# Designing a minibinder against a winged helix-turn-helix regulator

Our target is a winged helix-turn-helix transcriptional regulator from Gammaproteobacteria.

Here is its sequence: MLSVIAQTLAQNAPVNASVNAPVNVTGLKTPEALLRLLHDNNQLTRQQLADILGKDVRTIARALAKLQQAGKLTRIGSDKTGHWEVHL

And here is our starting minibinder: SKSELIRLLKKAVKKFGNIPKEAIEIYFELIKMAKVVDAENLKYILQDIADKAKNGEEFERELKKLKRELQ

Backbone model:
Amino acid sequence: MLSVIAQTLAQNAPVNASVNAPVNVTGLKTPEALLRLLHDNNQLTRQQLADILGKDVRTIARALAKLQQAGKLTRIGSDKTGHWEVHL
Amino acid sequence: SKSELIRLLKKAVKKFGNIPKEAIEIYFELIKMAKVVDAENLKYILQDIADKAKNGEEFERELKKLKRELQ
């Protein structure tokens, strides 16, 4: 089955995150959008999140801090090689 | 890391020249509160505060606001 996935990815027109199962964050406020994005891909960087949501990285950092303090999100490992853990 | 956050504070002290002692105390309280807010995330926020503050009093005021927000 891995060959079918590889062929699908290679045959698709140049697409963004839709190849990796699109995450719909339309209409969500920033905290909820962050949780959904990080649940889907827990290795997204703060800059990537900022780019996806069209927001300043410092705005993203403040929203992430609130989620961390609320217990909804945890940083696992180092700044560069770690990942996020979303707590539903 | 905590060393990066301390370096940031030293730069802020040089920038403002006169930072209220309470602001320094709050800064270290925020670092201690970083057990759940990771250090790099906190660095982004503190860097923004230091960049935007005009003086040590504004720096202190913004640190107090952040402390309330994270409690």
């Amino acid at each position: 089955m891995l060959s079918v996935i590889a062929q699908t990815l290679a045959q698709n027109a140049p697409v963004n995150a839709s190849v990796n199962a699109p995450v719909n964050v339309t209409g969500l406020k920033t905290p909820e959008a962050l949780l959904r994005l990080l649940h889907d891909n827990n290795q997204l960087t703060r800059q990537q999140l900022a780019d996806i949501l069209g927001k300043d990285v410092r705005t993203i950092a403040r929203a992430l801090a609130k989620l961390q303090q609320a217990g909804k999100l945890t940083r696992i490992g180092s700044d560069k090689t770690g990942h996020w853990e979303v707590h539903l | 890391s905590k060393s990066e956050l301390i370096r940031l504070l030293k730069k802020a002290v040089k920038k403002f020249g006169n930072i209220p002692k309470e602001a320094i105390e709050i800064y270290f309280e925020l670092i201690k509160m970083a057990k759940v807010v990771d250090a790099e995330n906190l660095k982004y926020i503190l860097q923004d505060i230091a960049d935007k503050a005009k003086n040590g009093e504004e720096f202190e005021r913004e640190l107090k606001k952040l402390k309330r927000e994270l409690q």

Every structure and every effect on binding that we discuss comes from computation, with nothing measured at the bench.

## 1. Positions 37 and 40

We begin with V to I at position 37 and E to R at position 40 of the binder, a pair predicted to be advantageous. In its loop, the larger I37 still rests on the target's A65 and trades Q69 for Q68. On helix 3, R40 turns a repulsion from the target's D79 into a salt bridge, although it sits near the target's positive R46. Either mutation could be responsible, and both enter our working design.

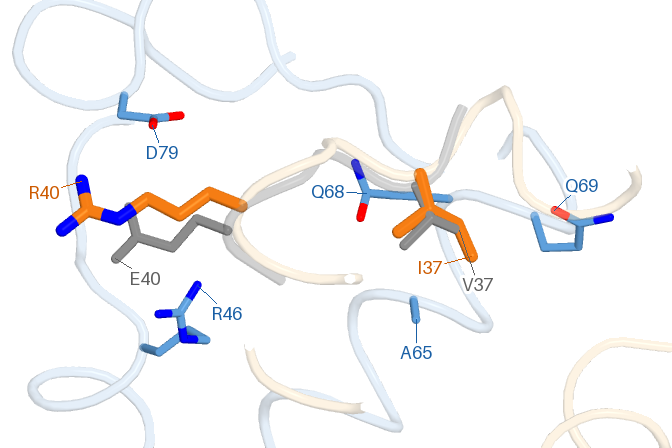
V to I at position 37 and E to R at position 40, with old side chains gray, new ones orange, and target R46, A65, Q68, Q69 and D79 blue. These views use one predicted model apiece and draw its polar contacts as dashes; the text goes by what most predictions agree on, which may be fewer bonds.

## 2. Positions 37 and 66

Next come I to R at position 37 and L to K at position 66, predicted to be severely damaging. No reliable binding pose emerges. I37 lay against the target's A65 and Q68, while L66, on helix 4, grazed its R62. Positive charges probably make poor replacements for hydrophobic groups beside this basic surface.

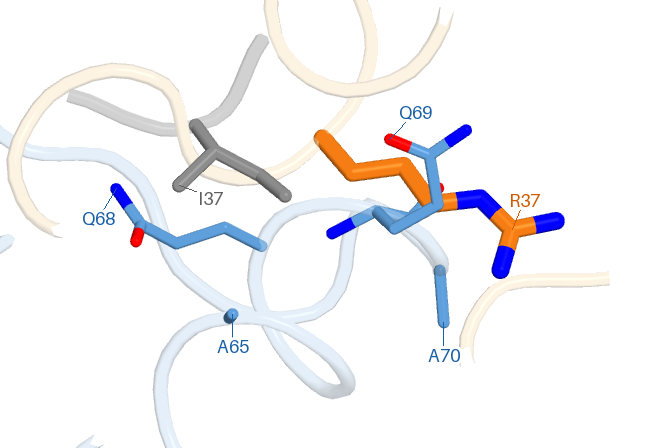
I to R at position 37, overlaid on the earlier pose near target A65, Q68 and Q69.

## 3. Positions 36, 40 and 67

Combining V to I at position 36, R to E at position 40 and K to L at position 67 is predicted to be damaging. On helix 2, I36 exchanges packing on the target's Q69 for a backbone hydrogen bond to Q68. E40 faces the target's D79 with a like charge again, and position 67 makes no lasting contact. The lost salt bridge may matter, but we cannot isolate it.

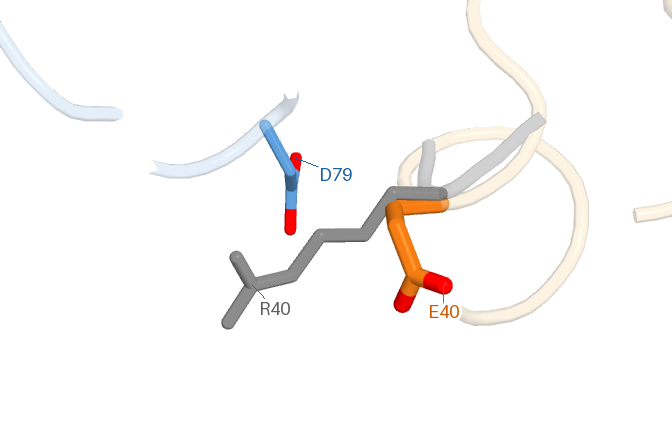
R to E at position 40, beside target D79.

## 4. Positions 69 and 70

On helix 4, E to M at position 69 with L to Y at position 70 is predicted to be very damaging. The model cannot place this mutant with confidence. Methionine cannot reproduce E69's salt bridge to the target's R62, and tyrosine may be too bulky where L70 met the target's A65 and Q69.

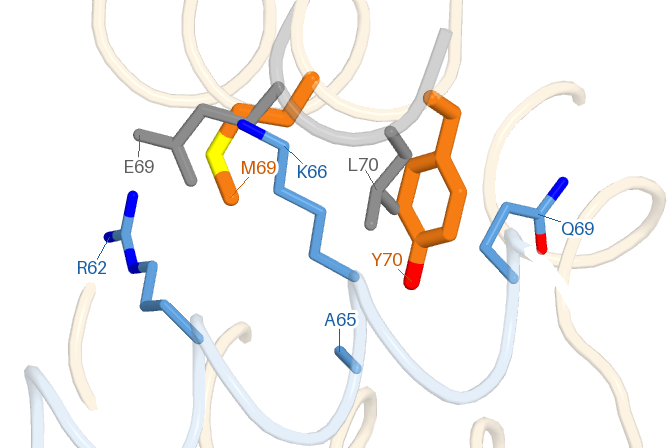
E to M at position 69 and L to Y at position 70, set on the earlier pose by target R62, A65, K66 and Q69.

## 5. Positions 36 and 45

Now take V to T at position 36 and I to K at position 45. The prediction is strongly damaging, with no dependable pose. V36 touched the target's Q69, and I45, on helix 3, covered its A61 and R62. Lysine would bring a positive charge up to that arginine, a plausible cost, though the more polar threonine may contribute.

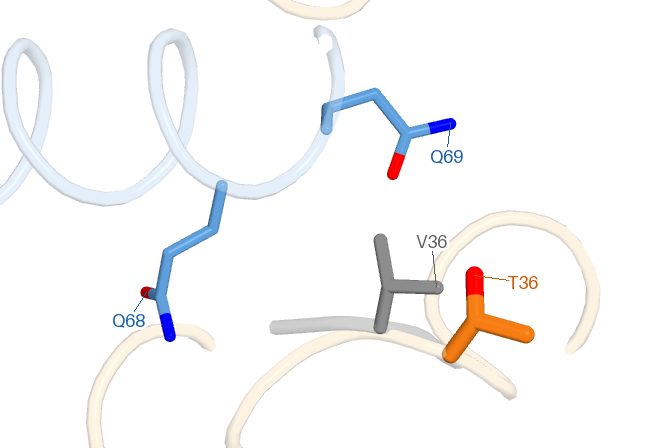
V to T at position 36, superimposed on the earlier pose near target Q68 and Q69.

## 6. Positions 52 and 66

K to M at position 52 and L to A at position 66 are together predicted to be highly damaging. The binder's placement becomes uncertain. Removing K52's charge from beside the target's R58 looks helpful, and L66 only brushed the target's R62, so the contacts explain little. Perhaps leucine supports the binder's own fold.

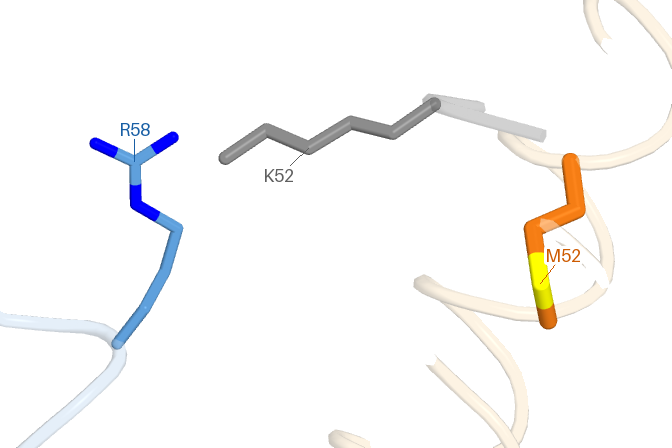
K to M at position 52, placed on the earlier pose beside target R58.

## 7. Positions 41 and 45

Within helix 3, N to E at position 41 plus I to S at position 45 is predicted to be severely damaging. We get no trustworthy complex. N41 made hydrogen bonds to the target's R46 and the backbone of its A61. Glutamate may be too long for that spot, and serine too small and polar to replace I45's packing.

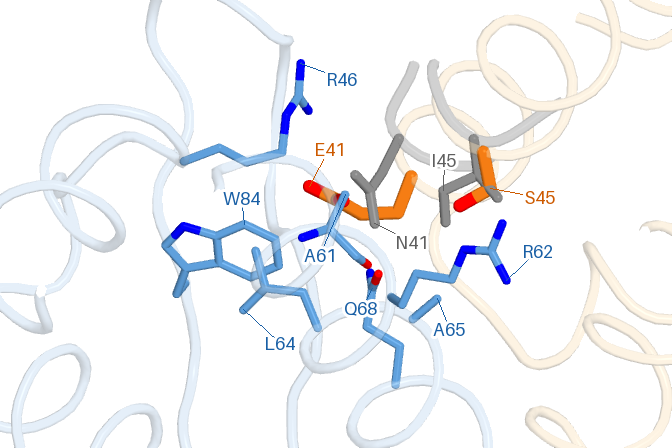
N to E at position 41 and I to S at position 45, overlaid on the earlier pose around target R46, A61 and R62.

## 8. Positions 34 and 48

For A to I at position 34 and D to N at position 48, the predicted effect is very damaging. On helix 2, position 34 loses its faint touch on the target's Q69, and the binder's M33 and V36 let go of that residue too. N48 still lies against the target's R58 but has no charge to complement it. Either loss could count.

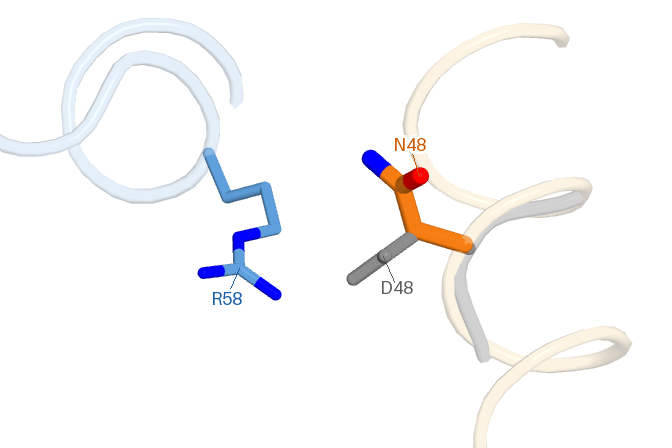
D to N at position 48, next to target R58.

## 9. Positions 36, 41 and 47

This mutant carries V to I at position 36, N to D at position 41 and Q to E at position 47, and is predicted to be advantageous. D41 forms a salt bridge with the target's R46, where asparagine offered a hydrogen bond. It also packs against the target's A61 and L64 and hydrogen-bonds to Q68, while the binder's D38 gains its own bridge to R46.

I36 hardly reaches the target and E47 has no stable contact, so aspartate is the likeliest contributor, though that is an inference. All three mutations join the working design.

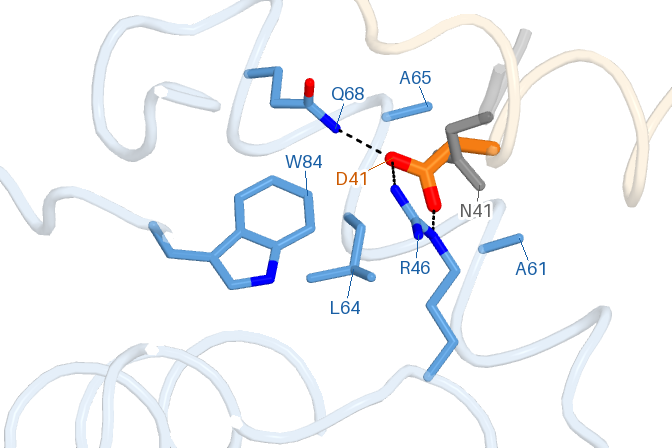
N to D at position 41, among target R46, A61, L64 and Q68.

## 10. Positions 41 and 44

D to N at position 41, together with Y to F at position 44, is predicted to be damaging. N41 returns to hydrogen bonding, and both salt bridges to the target's R46 disappear. F44, a turn along helix 3, keeps tyrosine's contacts with the target's R46, V57, R58 and A61. That points toward the lost charge, without clearing the missing hydroxyl.

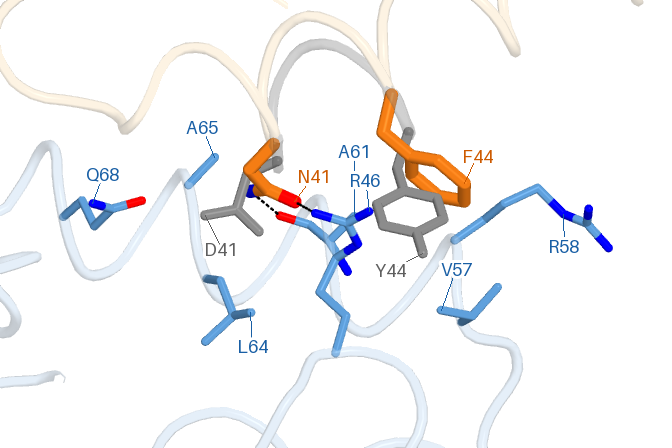
D to N at position 41 and Y to F at position 44, with target R46, V57, R58 and A61.

## 11. Positions 36 and 40

I to V at position 36 and R to E at position 40 are predicted to be tolerated, with essentially no change. Position 36 still skims the target's Q68 and Q69. E40 stays against the target's R46, exchanging repulsion from that residue for repulsion from D79, so the effects may cancel. The binder's D51 gains a salt bridge to the target's R58, but the working design stays as it is.

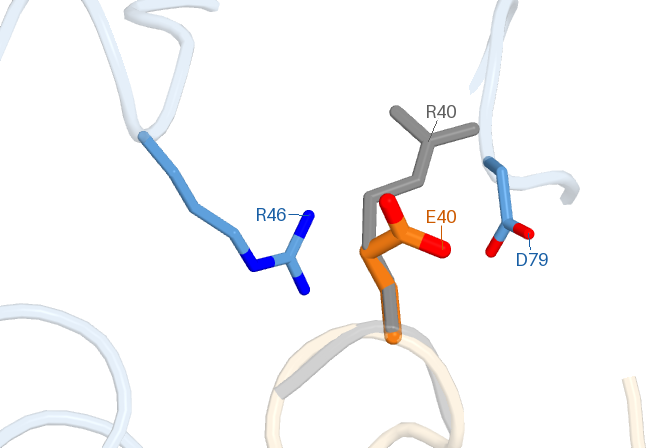
R to E at position 40, near target R46 and D79.

## 12. Positions 41 and 44

With D to I at position 41 and Y to F at position 44, we have a pair predicted to be damaging. I41 fits against the target's R46, A61, L64 and W84, yet gives up the salt bridge and hydrogen bond. The target's R46 also loses its bridge from D38 and its contact with the binder's ring at 44. Hydrophobic packing apparently cannot make up the difference.

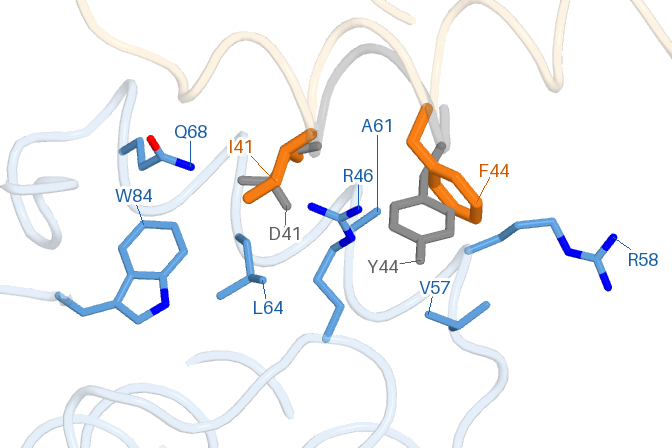
D to I at position 41 and Y to F at position 44, facing target R46, A61, L64 and W84.

## 13. Positions 36, 41 and 48

Here we have I to Y at position 36, D to L at position 41 and D to Q at position 48, predicted to be strongly damaging. No convincing pose is found. The acids that paired with the target's R46 and R58 are both removed, which could be enough, although a large ring at 36 may add trouble.

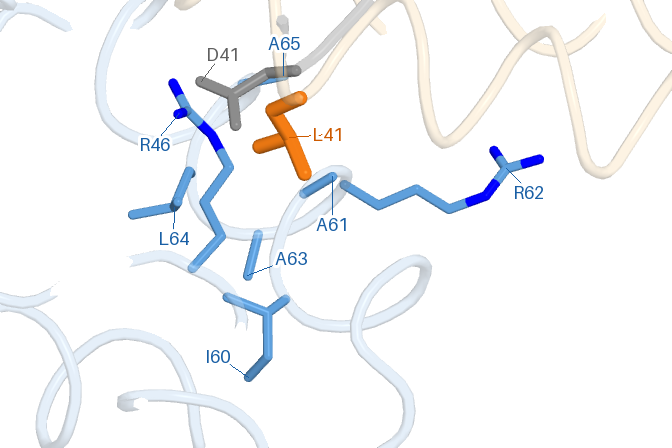
D to L at position 41, laid over the earlier pose near target R46, A61 and L64.

## 14. Positions 38, 48 and 70

D to E at position 38, D to I at position 48 and L to D at position 70 make a highly damaging combination in the prediction. The pose is unresolved, so we reason from the old contacts. Lengthening the loop residue D38 may disturb its bridge to the target's R46, I48 cannot form one with R58, and D70 puts a charge where leucine covered the target's A65 and K66.

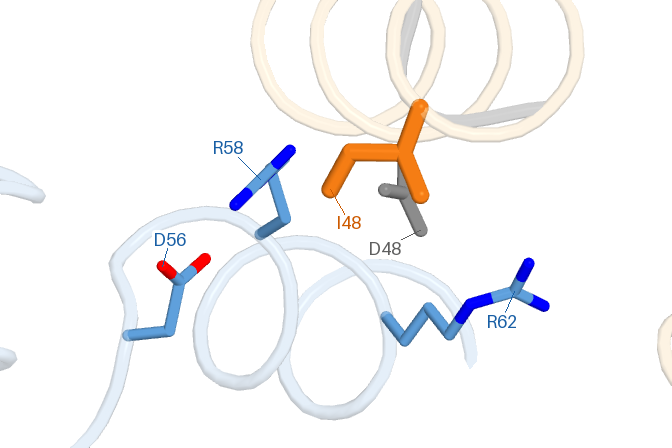
D to I at position 48, set on the earlier pose by target D56, R58 and R62.

## 15. Positions 37 and 49

Consider I to V at position 37 and I to Y at position 49, predicted to be very damaging. The shorter V37 keeps the target's A65 but loses Q69. On helix 3, Y49 gains a hydrogen bond to the target's R62, which isoleucine scarcely reached. These modest shifts do not explain so large a drop; tyrosine might disrupt the binder's internal packing.

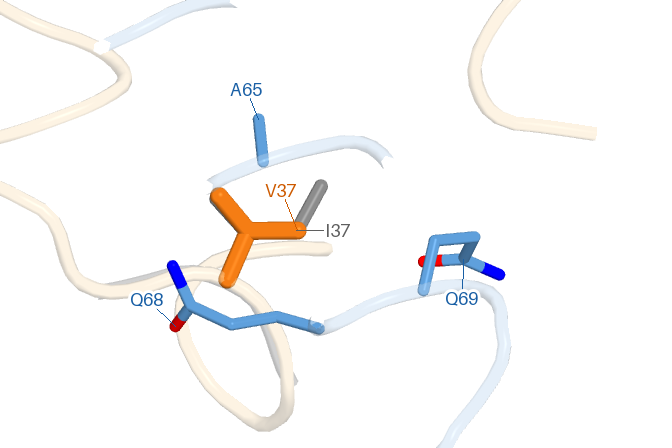
I to V at position 37, alongside target A65, Q68 and Q69.

## 16. Positions 37, 45 and 70

I to M at position 37, I to V at position 45 and L to F at position 70 are predicted to be severely damaging. M37 and F70 both still meet the target's A65 and Q69, but V45 loses the target's A61, and the binder's Y44 slips off R58. All three replacements are hydrophobic, which suggests that shape matters too.

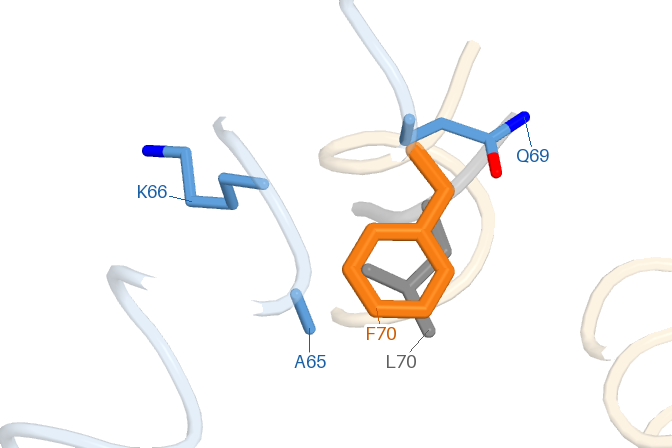
L to F at position 70, against target A65, K66 and Q69.

## 17. Positions 45 and 70

When I to Y at position 45 accompanies L to I at position 70, the predicted result is strongly damaging. The model settles on no clear arrangement. Tyrosine may crowd the target's A61 and R62, while isoleucine, branching nearer the backbone than leucine, may sit differently on its A65 and K66.

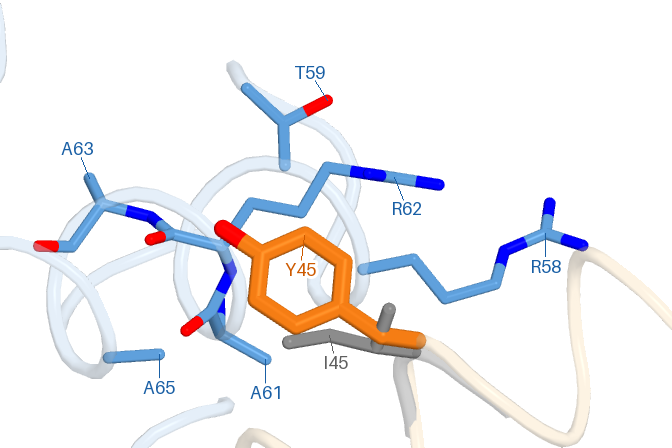
I to Y at position 45, superimposed on the earlier pose near target R58, A61 and R62.

## 18. Positions 28, 36 and 41

F to K at position 28, I to V at position 36 and D to N at position 41 are predicted to be highly damaging. Position 28, on helix 2, has no persistent target contact, and V36 settles against the target's Q69. N41 makes several hydrogen bonds but gives up the salt bridge to the target's R46. That again suggests the charge matters, though it may not explain the whole drop.

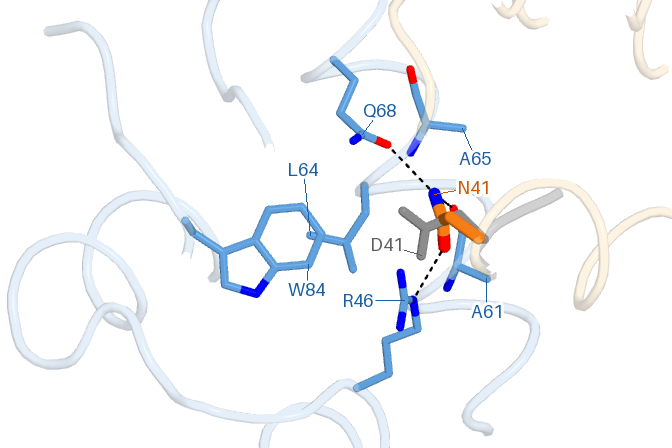
D to N at position 41, surrounded by target R46, A61, L64 and Q68.

## 19. Positions 28 and 40

Pairing F to K at position 28 with R to E at position 40 is predicted to be advantageous. K28 makes no lasting contact, while E40 keeps its packing on the target's R46 without arginine's repulsion. The binder's D51 also bridges to the target's R58. However, E40 and that bridge both appear in mutant 11 without a gain, so the contacts leave this result partly unexplained. We keep both mutations.

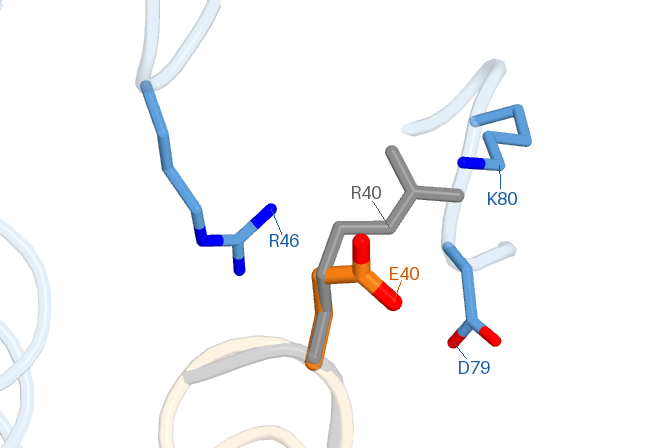
R to E at position 40, with target R46, D79 and K80.

## What this target wants from a binder

Mutant 19 is our best design, predicted to bind far better than the start. It carries K28, I36, I37, D41 and E47, with position 40 back at its original glutamate.

Here is its sequence: SKSELIRLLKKAVKKFGNIPKEAIEIYKELIKMAKIIDAEDLKYILEDIADKAKNGEEFERELKKLKRELQ

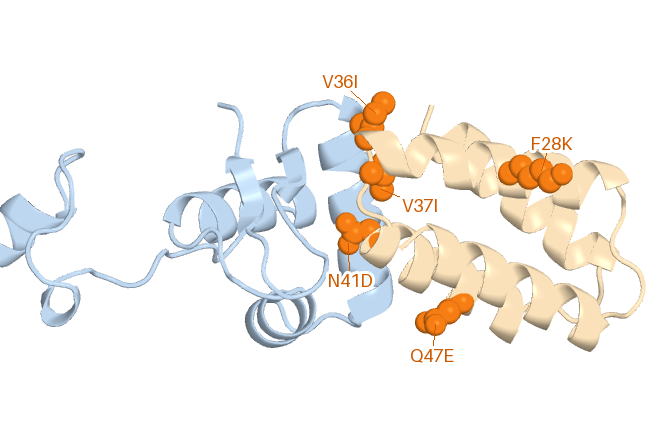
The final complex, with the target pale blue, the binder pale orange and side chains that differ from the start as orange spheres.

The predictions favor acidic side chains facing the target's basic ones. The binder's D38 and D41 pair with the target's R46, D48 and D51 with its R58, and E69 with its R62 and K66. The case is strongest for a short aspartate at 41, since every mutant that replaces it fares worse, although no mutation is ever tested alone.

They also favor closely fitted packing: isoleucine at 37 and leucine at 70 around the target's A65, isoleucine at 45 over its A61 and R62, and tyrosine at 44 across its R46, V57, R58 and A61. Binder positions 36 and 40 seem more permissive, taking valine or isoleucine and glutamate or arginine, respectively, depending on the accompanying mutations.

What the predictions disfavor are combinations that neutralize those acids, put charged or polar groups at 37, 45 or 70, or reshape those hydrophobic side chains. They also suggest caution with the binder's I49 and L66, which hardly contact the target but may hold the helices in place.